The target was an HD domain-containing protein: MQTPQSRYLNKSAGTTTMTEATRETSLGTDEVDAAVSQVFGLYEDFGEADYLGEAVTQVQHALQAAHLAEKEGFPVQVVLGALLHDVGHLAGQREGQQTPRMVTQGVTLGVAQHEVLGEEYLKDLGFPSDVTHFVRSHVEAKRFLVASDSNYYQGLSDASKKTLEHQGGPMTQAEMESFKTHPQFKSSLRMREWDDKAKNPTAVTPTLDYYRQMCYDYLLQRNR

The starting binder was a nanobody, numbered sequentially along its chain: QVQLVESGGGVVQPGRSLRLSCAASGFTFSSPLSGWYRQAPGKQRELVASINLYGDLTNYADSVKGRFTISRDNSKNTMYLQMNSLKPEDTAVYYCAKAKPSDSYTPEFYWGQGTQVTVSS

Co-folded model of the target and the binder:
């Protein structure tokens, strides 16, 4: 089944300009429906792939991260940020562009800069920075935690340790001070913890359709 | 005004049951999480049970699993806690809570005023 991705990609690429000083997204009802269909279509079409050598699929990882955020009572934009933090891996797979990949000793570790690709993908569809920043910052949060907690690195999976090298390593002190100033700093650190935990092959979570409805309602409400 | 009102608390003997209700009013939004918390004398408030936005998944503290059941009736905007096989250690003030929309990126809740549950012979 083909989705209307090309219609929305063309619209996002050519016409949408939103200022940071206003509501970052001002989408009509049809545009919200199409954006949600495109994003969740990626999980339907590509989400069954193994998550970077972990015991879960991409979609299982996403659902578990979102569910952890939801169980702790975080607001919807944080829950959606957790759900979508790895969307760049799926967006990269859809386009067939596997050239920008992280490779260590001949082992492929996923789409290079997936946090940047994912942030850009969602922004182009009209998602607000309240959500898209978490997509960008989940890698920075790993780098921060490695630099600030001497035991955190030891607890990372082998894949996460290897990708850290491709992602710039531990933060410097100057980077840490800058990162702490962001309004989403604390929640970005908490999100990284959910990301690290979302690798349980037997976890029970809400369905993808449950979060699709949440995403639709959130984007629609922001446009009123 | 958003308002949460608990009812159904009381004094019961060990092994008996109570059903708590939380009636919500003044809501203009969908809450991503609703739950019951309790606070025993001298202790911190702790999660007892939670239910997600559309009601399809629940979560329970280990100390109440198999004895307590959270549910909701969206048509009445009411959340329930069925408490079976009550023990003296379940004695606490029980609060209902609903997560609220927030621009702060952190958990914030509306809280009820609480209802006392006392389990004693």
């Amino acid at each position: 089944m083909q989705t209307p991705q090309s219609r929305y990609l063309n619209k996002s690429a050519g016409t949408t300009t939103m200022t940071e000083a206003t509501r970052e997204t001002s989408l009509g009802t049809d545009e919200v429906d199409a954006a949600v269909s495109q994003v969740f279509g990626l999980y339907e079409d590509f989400g069954e792939a193994d998550y970077l050598g972990e015991a879960v699929t991409q979609v299982q990882h996403a659902l578990q991260a979102a569910h952890l955020a939801e169980k702790e009572g975080f607001p919807v934009q944080v829950v959606l940020g957790a759900l979508l933090h790895d969307v760049g891996h799926l967006a990269g797979q859809r386009e067939g562009q596997q050239t920008p990949r992280m490779v260590t000793q001949g082992v492929t570790l996923g789409v290079a800069q997936h946090e940047v690709l994912g942030e850009e993908y969602l922004k182009d569809l009209g998602f607000p920075s309240d959500v898209t920043h978490f997509v960008r910052s989940h890698v920075e949060a790993k780098r921060f935690l490695v630099a600030s907690d001497s035991n955190y690195y030891q607890g990372l999976s082998d894949a996460s340790k290897k990708t850290l090298e491709h992602q710039g390593g531990p933060m410097t002190q100057a980077e840490m001070e800058s990162f702490k100033t962001h309004p989403q700093f604390k929640s970005s650190l908490r999100m990284r913890e959910w990301d690290d935990k979302a690798k349980n092959p037997t976890a029970v979570t809400p369905t993808l359709d449950y979060y699709r409805q949440m995403c639709y309602d959130y984007l629609l409400q922001r446009n009123r | 005004q958003v308002q949460l009102v608990e009812s159904g608390g009381g004094v019961v003997q060990p092994g008996r049951s109570l059903r708590l209700s939380c009636a919500a009013s003044g809501f203009t939004f969908s809450s991503p999480l609703s739950g019951w918390y309790r606070q025993a004398p001298g202790k911190q408030r702790e999660l007892v049970a939670s239910i997600n936005l559309y009601g399809d998944l629940t979560n329970y503290a280990d100390s109440v699993k198999g004895r307590f059941t959270i549910s909701r009736d969206n048509s009445k905007n009411t959340m329930y806690l069925q408490m079976n096989s009550l023990k003296p250690e379940d004695t606490a003030v029980y609060y209902c809570a609903k997560a609220k929309p927030s621009d702060s990126y952190t958990p914030e809740f509306y809280w009820g005023q609480g209802t006392q549950v006392t389990v004693s012979s």

All structures and binding outcomes here came from computed models of the complex, not from measurements.

## Trial 1: D56Q

Against the target, D56Q made for a better predicted binder. In the binder's CDR2 loop, Asp56 had rested only against the target's Tyr210. Gln56 kept that contact, reached target Pro206 and Thr207, and hydrogen-bonded to the threonine's backbone and side chain. A longer, neutral amide probably suited this loop because it can both donate and accept hydrogen bonds. The edit was kept.

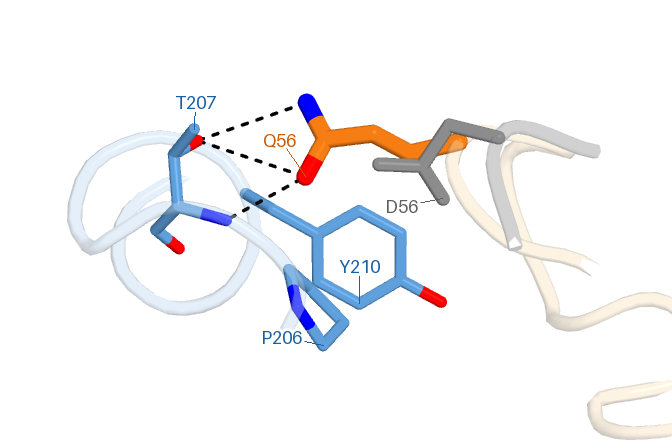
D56Q beside target Pro206, Thr207 and Tyr210, with the old side chain gray, the new one orange and target residues blue. Each close-up shows one of several predicted models, with close polar atoms joined by dashes; the text counts only contacts that most of the models share.

## Trial 2: Q56D and D103T

When Q56D and D103T went into the binder, predicted affinity fell sharply, and no reliable bound arrangement emerged. Restoring Asp56 removed the amide that had bonded to target Thr207. Yet the starting design had docked with Asp56, which cast suspicion on D103T in CDR3 too, although Asp103's faint contact with target Gln77 offered no explanation. Neither edit was kept.

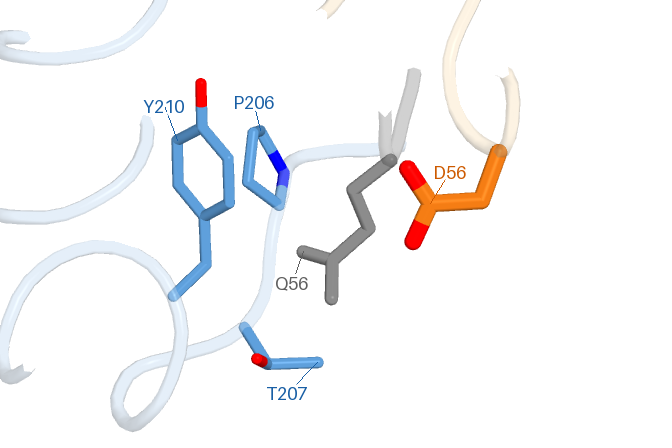
Q56D beside target Pro206, Thr207 and Tyr210.

## Trial 3: Y54G

It seemed that Y54G left predicted affinity lower. Tyr54 in CDR2 had lain against Tyr210, Gln213 and Met214 on a target helix and hydrogen-bonded to its Asp217. Glycine only grazed Tyr210, and the binder's Asn52 and Leu53 lost their hydrogen bonds to that residue. The ring apparently both covered the helix and steadied its neighbours, and Tyr54 stayed.

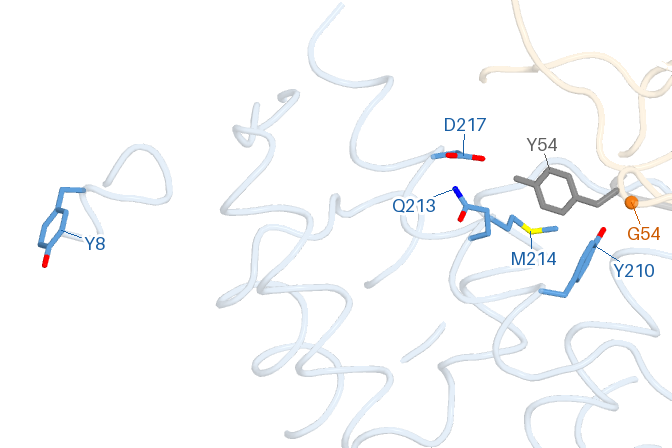
Y54G with target Tyr8, Tyr210, Gln213, Met214 and Asp217.

## Trial 4: S31R, P32L and T106S

As a variant of the best design so far, S31R with P32L and T106S was a far weaker binder in the model. Arg31 in CDR1 gained a salt bridge to target Asp217, while binder positions 32 and 106 made little contact before or after. CDR2, however, lost contacts with target Pro206 and Met214, along with Leu53's backbone hydrogen bond to target Tyr210. Those losses may have outweighed the new charge pair, and the set was dropped.

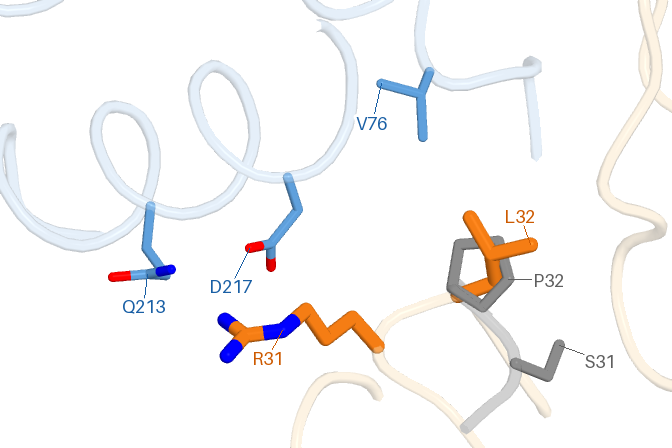
S31R and P32L near target Val76, Gln213 and Asp217, with the old binder laid onto the new pose.

## Trial 5: F29M, S102E and P107L

Between the F29M, S102E and P107L variant and the best design so far, the predicted advantage went heavily to the latter. Pro107 in CDR3 had sat against target Gly73 and Phe74, whereas leucine met target Glu72 in a shifted pose. The binder's Met29 found target Tyr218 and Gln221, and its Glu102 stayed peripheral, but CDR3 lost contacts with target Gln77 and Val78. Losing proline's rigidity may have contributed, though that was not tested alone. None was retained.

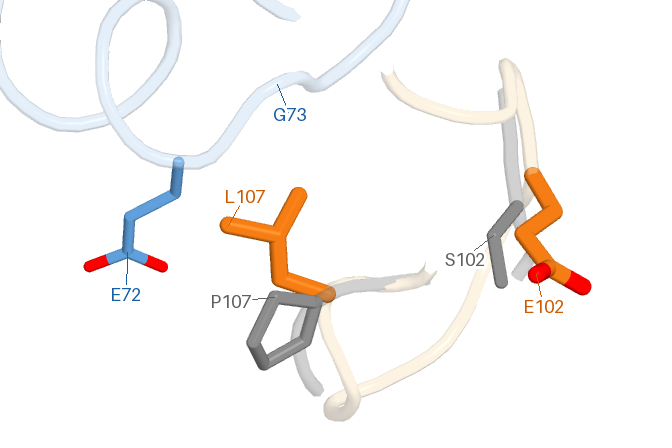
P107L and S102E with target Glu72 and Gly73, the old binder overlaid on the new pose.

## Trial 6: S30D, S102T and Y105D

Next came S30D, S102T and Y105D, which together badly hurt predicted binding. The binder's Tyr105 had spanned target Gln77, Val78, Asp130, Phe134, Pro183 and Gln184, hydrogen-bonding to Asp130. A small, charged aspartate was probably a poor substitute there, and it merely brushed target Lys186 and Arg190 as the binder moved. Binder Asp30 met the hydrophobic target Val76, while Thr102 remained at the margin. The edits were discarded.

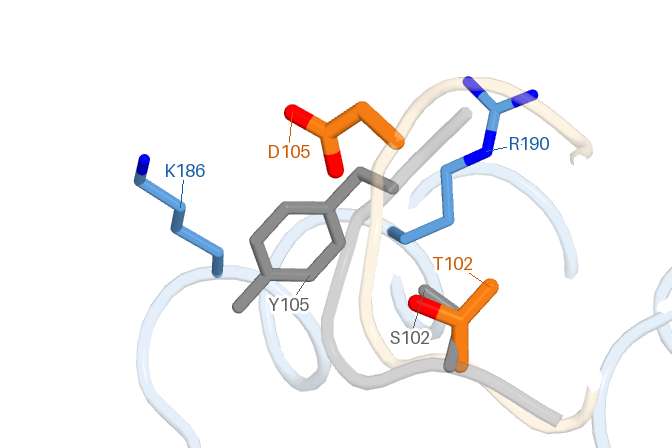
Y105D and S102T with target Lys186 and Arg190, the old binder overlaid on the new pose.

## Trial 7: Q56T, D103E and Y105G

Against the target, Q56T, D103E and Y105G made for a much worse predicted binder, with no dependable docking. The variant gave up both the glutamine that bonded to target Thr207 and the tyrosine that bonded to target Asp130, and also altered the lightly engaged binder Asp103. Weakening CDR2 and CDR3 together may have been too much, but no single edit could be blamed. All were dropped.

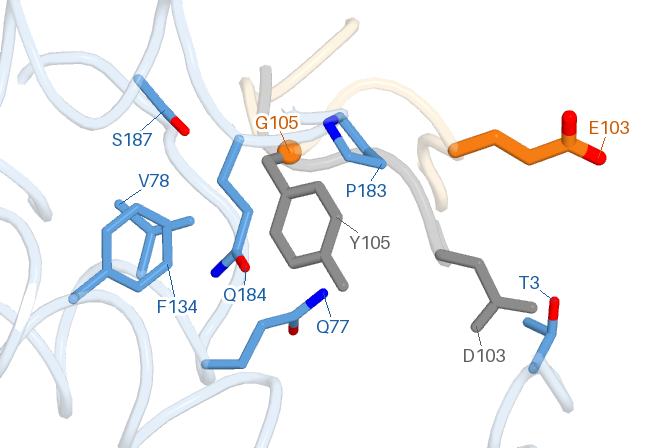
Y105G and D103E near target Gln77, Val78, Phe134, Pro183 and Gln184, with the variant laid onto the earlier design's pose.

## Trial 8: S30F and L57F

With S30F and L57F in the binder, predicted affinity rose. Ser30 in CDR1 had lacked a steady partner, but phenylalanine settled against Asp217, Tyr218 and Gln221 on the target helix. In CDR2, Leu57 had touched target Thr205 and Pro206, whereas Phe57 lay against target His67 and Lys71. The larger nonpolar side chains plausibly buried more surface, and both were carried forward.

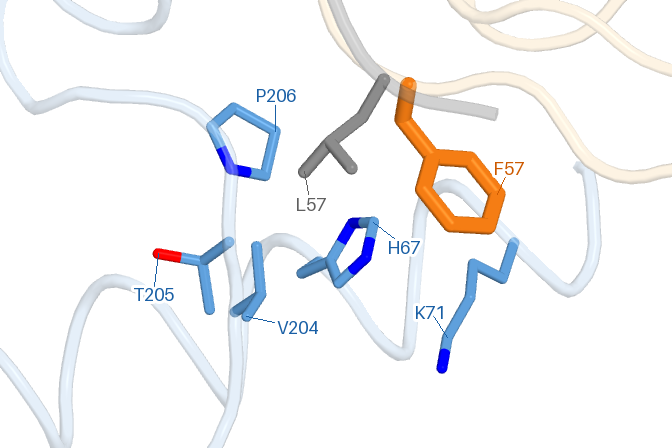
L57F among target His67, Lys71, Val204, Thr205 and Pro206.

## Trial 9: F30L, Y105G and T106E

F30L, Y105G and T106E appeared to leave computed affinity higher. The pose shifted, and binder Leu30 kept target Asp217 and Tyr218 as partners while adding Val76. Its backbone and that of binder Thr28 hydrogen-bonded to target Gln221.

In CDR3, Gly105 surrendered the tyrosine's broad contacts, but Glu106 formed a salt bridge with target Arg190, where threonine had only skimmed target Phe74 and Pro75. Glycine's flexibility may have let the glutamate reach its partner. Y105G had also been part of trial 7, so its effect may depend on its company. The whole set was kept.

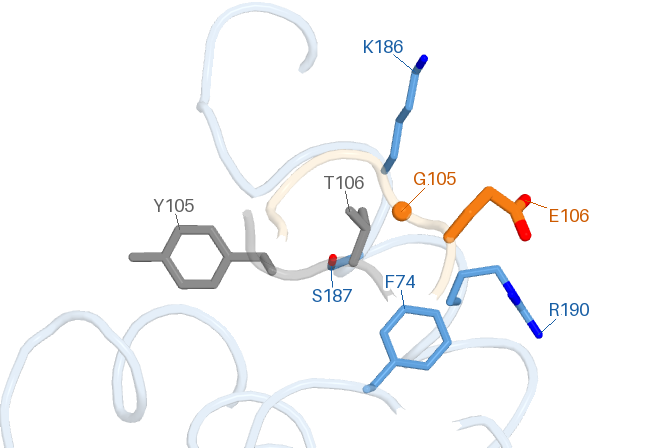
Y105G and T106E with target Phe74, Lys186, Ser187 and Arg190, the old binder overlaid on the new pose.

## Trial 10: L53F and F57M

As a variant of the best design so far, L53F with F57M was predicted to bind far more weakly. Binder Phe53 preserved the backbone hydrogen bond to target Tyr210 but lost leucine's packing against target Met214, and the pose moved. Binder Met57 touched the same residues that Phe57 by then did: target His67, Val204, Thr205 and Pro206. Poorer shape fit was possible, but the contacts hardly explained so large a drop. Neither edit survived.

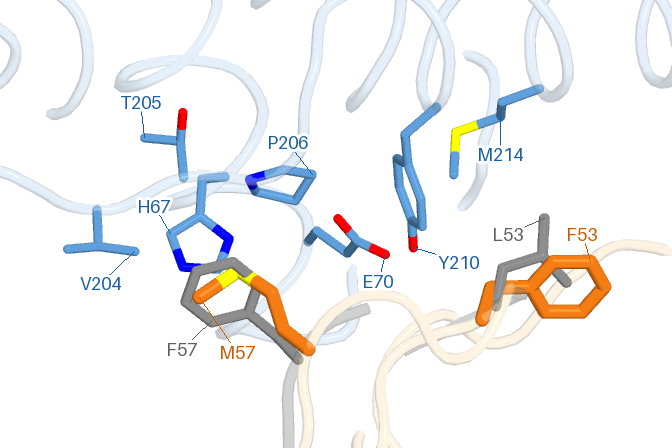
F57M and L53F with target His67, Glu70, Val204, Thr205, Pro206, Tyr210 and Met214.

## Trial 11: L30N, Q56T and G105Y

Setting L30N, Q56T and G105Y against the best design so far gave the existing design a large predicted advantage. Binder Tyr105 recovered its old patch around target Asp130 in a shifted pose. However, the polar Asn30 lost leucine's hold on the target, neighbouring CDR1 contacts went too, and the binder's shorter Thr56 made no hydrogen bonds to target Thr207. The regained patch apparently could not make up the difference, and the variant was set aside.

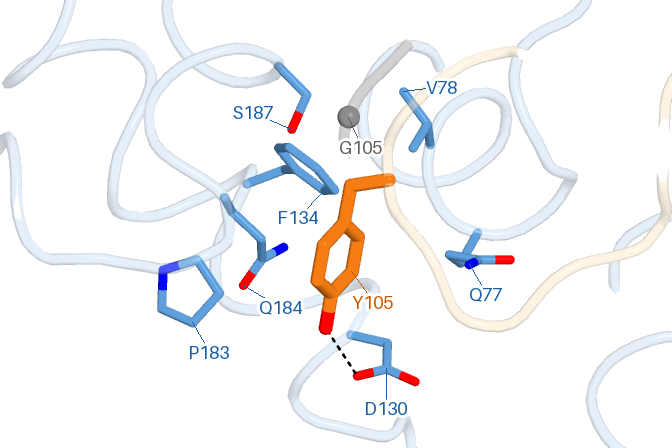
G105Y with target Gln77, Val78, Asp130, Phe134, Pro183 and Gln184, the old binder overlaid on the new pose.

## Trial 12: F57L

Then there was F57L, which hurt predicted binding. Leucine still touched target Thr205 and Pro206 but no longer reached His67 or Val204, and extra packing by binder Gln56 did not compensate. This lone edit suggested that the ring helped by bridging the target's helix and loop. Phe57 stayed.

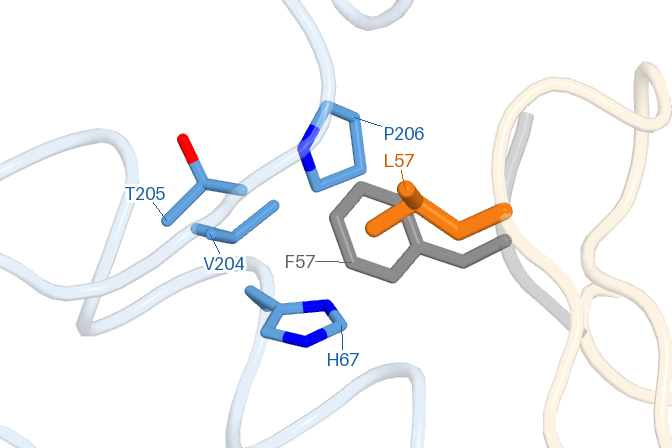
F57L beside target His67, Val204, Thr205 and Pro206.

## Trial 13: L30N, N52R and P107Q

Against the target, L30N, N52R and P107Q made for a far worse modelled binder, one that could not be placed with confidence. Binder Asn52 had fitted against target Glu70 and Tyr210, hydrogen-bonding to the latter, and arginine may have been too bulky there. The other edits put polar amides where binder Leu30 and Pro107 had supplied nonpolar packing. The causes could not be separated, and all were rejected.

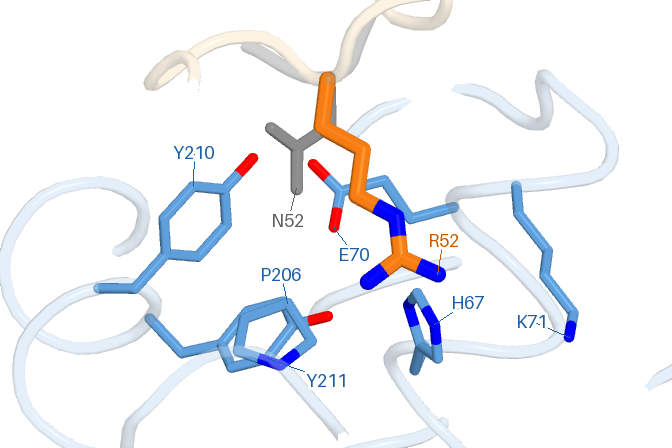
N52R near target His67, Glu70, Lys71, Pro206, Tyr210 and Tyr211, with the variant laid onto the earlier design's pose.

## Trial 14: L33S

When L33S went into the binder, predicted affinity held about level. Leu33 in CDR1 had leaned on target Lys71 and Gly73, which serine scarcely reached. As the pose shifted, binder Gln56 and Pro107 lost some contacts, while new hydrogen bonds formed with target Glu70, Gln77 and Ser187. Gains and losses seemed to cancel, and Leu33 was retained.

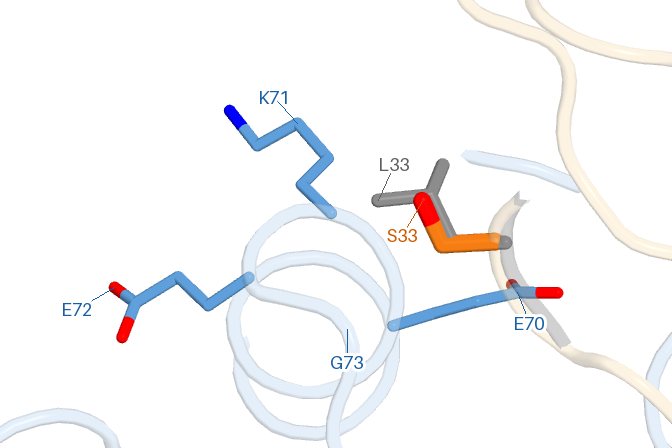
L33S beside target Glu70, Lys71, Glu72 and Gly73.

## Trial 15: G105T

It seemed that G105T left expected affinity lower. Like glycine, threonine only grazed target Phe74 and Lys186, and faint contacts with target Ser187 and Arg190 disappeared. Such small changes did not clearly explain the result, though a branched side chain may have constrained CDR3 next to Glu106. Gly105 remained.

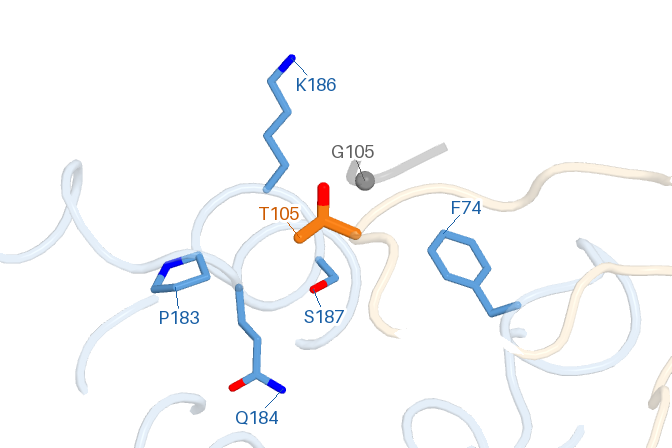
G105T with target Phe74, Pro183, Gln184, Lys186 and Ser187.

## What the target wants

The best design overall came from trial 9. It carried S30L, D56Q, L57F, Y105G and T106E, had a confidently modelled interface, and was predicted to bind far better than the start.

Its sequence was: QVQLVESGGGVVQPGRSLRLSCAASGFTFLSPLSGWYRQAPGKQRELVASINLYGQFTNYADSVKGRFTISRDNSKNTMYLQMNSLKPEDTAVYYCAKAKPSDSGEPEFYWGQGTQVTVSS

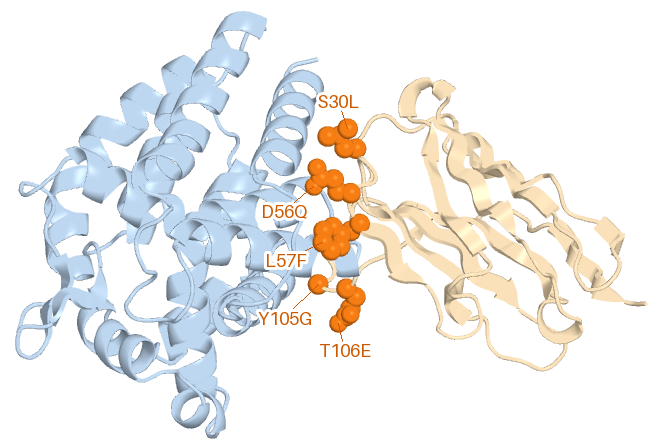
The final complex, with the target pale blue, the binder pale orange and side chains that differ from the start as orange spheres.

The predictions favored a binder anchored by CDR2 around the target's Tyr210. Single edits supported tyrosine at binder position 54 against the target helix, glutamine at 56 to hydrogen-bond with target Thr207, and phenylalanine at 57 to span target His67 and the Val204 to Pro206 loop. Binder Asn52 and Leu53 completed that patch.

With evidence only from combined edits, the models also favored a hydrophobic residue at binder position 30 near target Tyr218, proline at 107 against target Gly73 and Phe74, and glutamate at 106 facing target Arg190. Beside that glutamate, glycine at 105 did better than threonine, while position 33 tolerated either leucine or serine.

The predictions argued against shrinking the binder's aromatic residues at 54 and 57, and against combinations that put polar side chains at 30 or bulkier ones at 52 and 53. A new salt bridge or a restored aromatic patch was not enough when established contacts elsewhere gave way.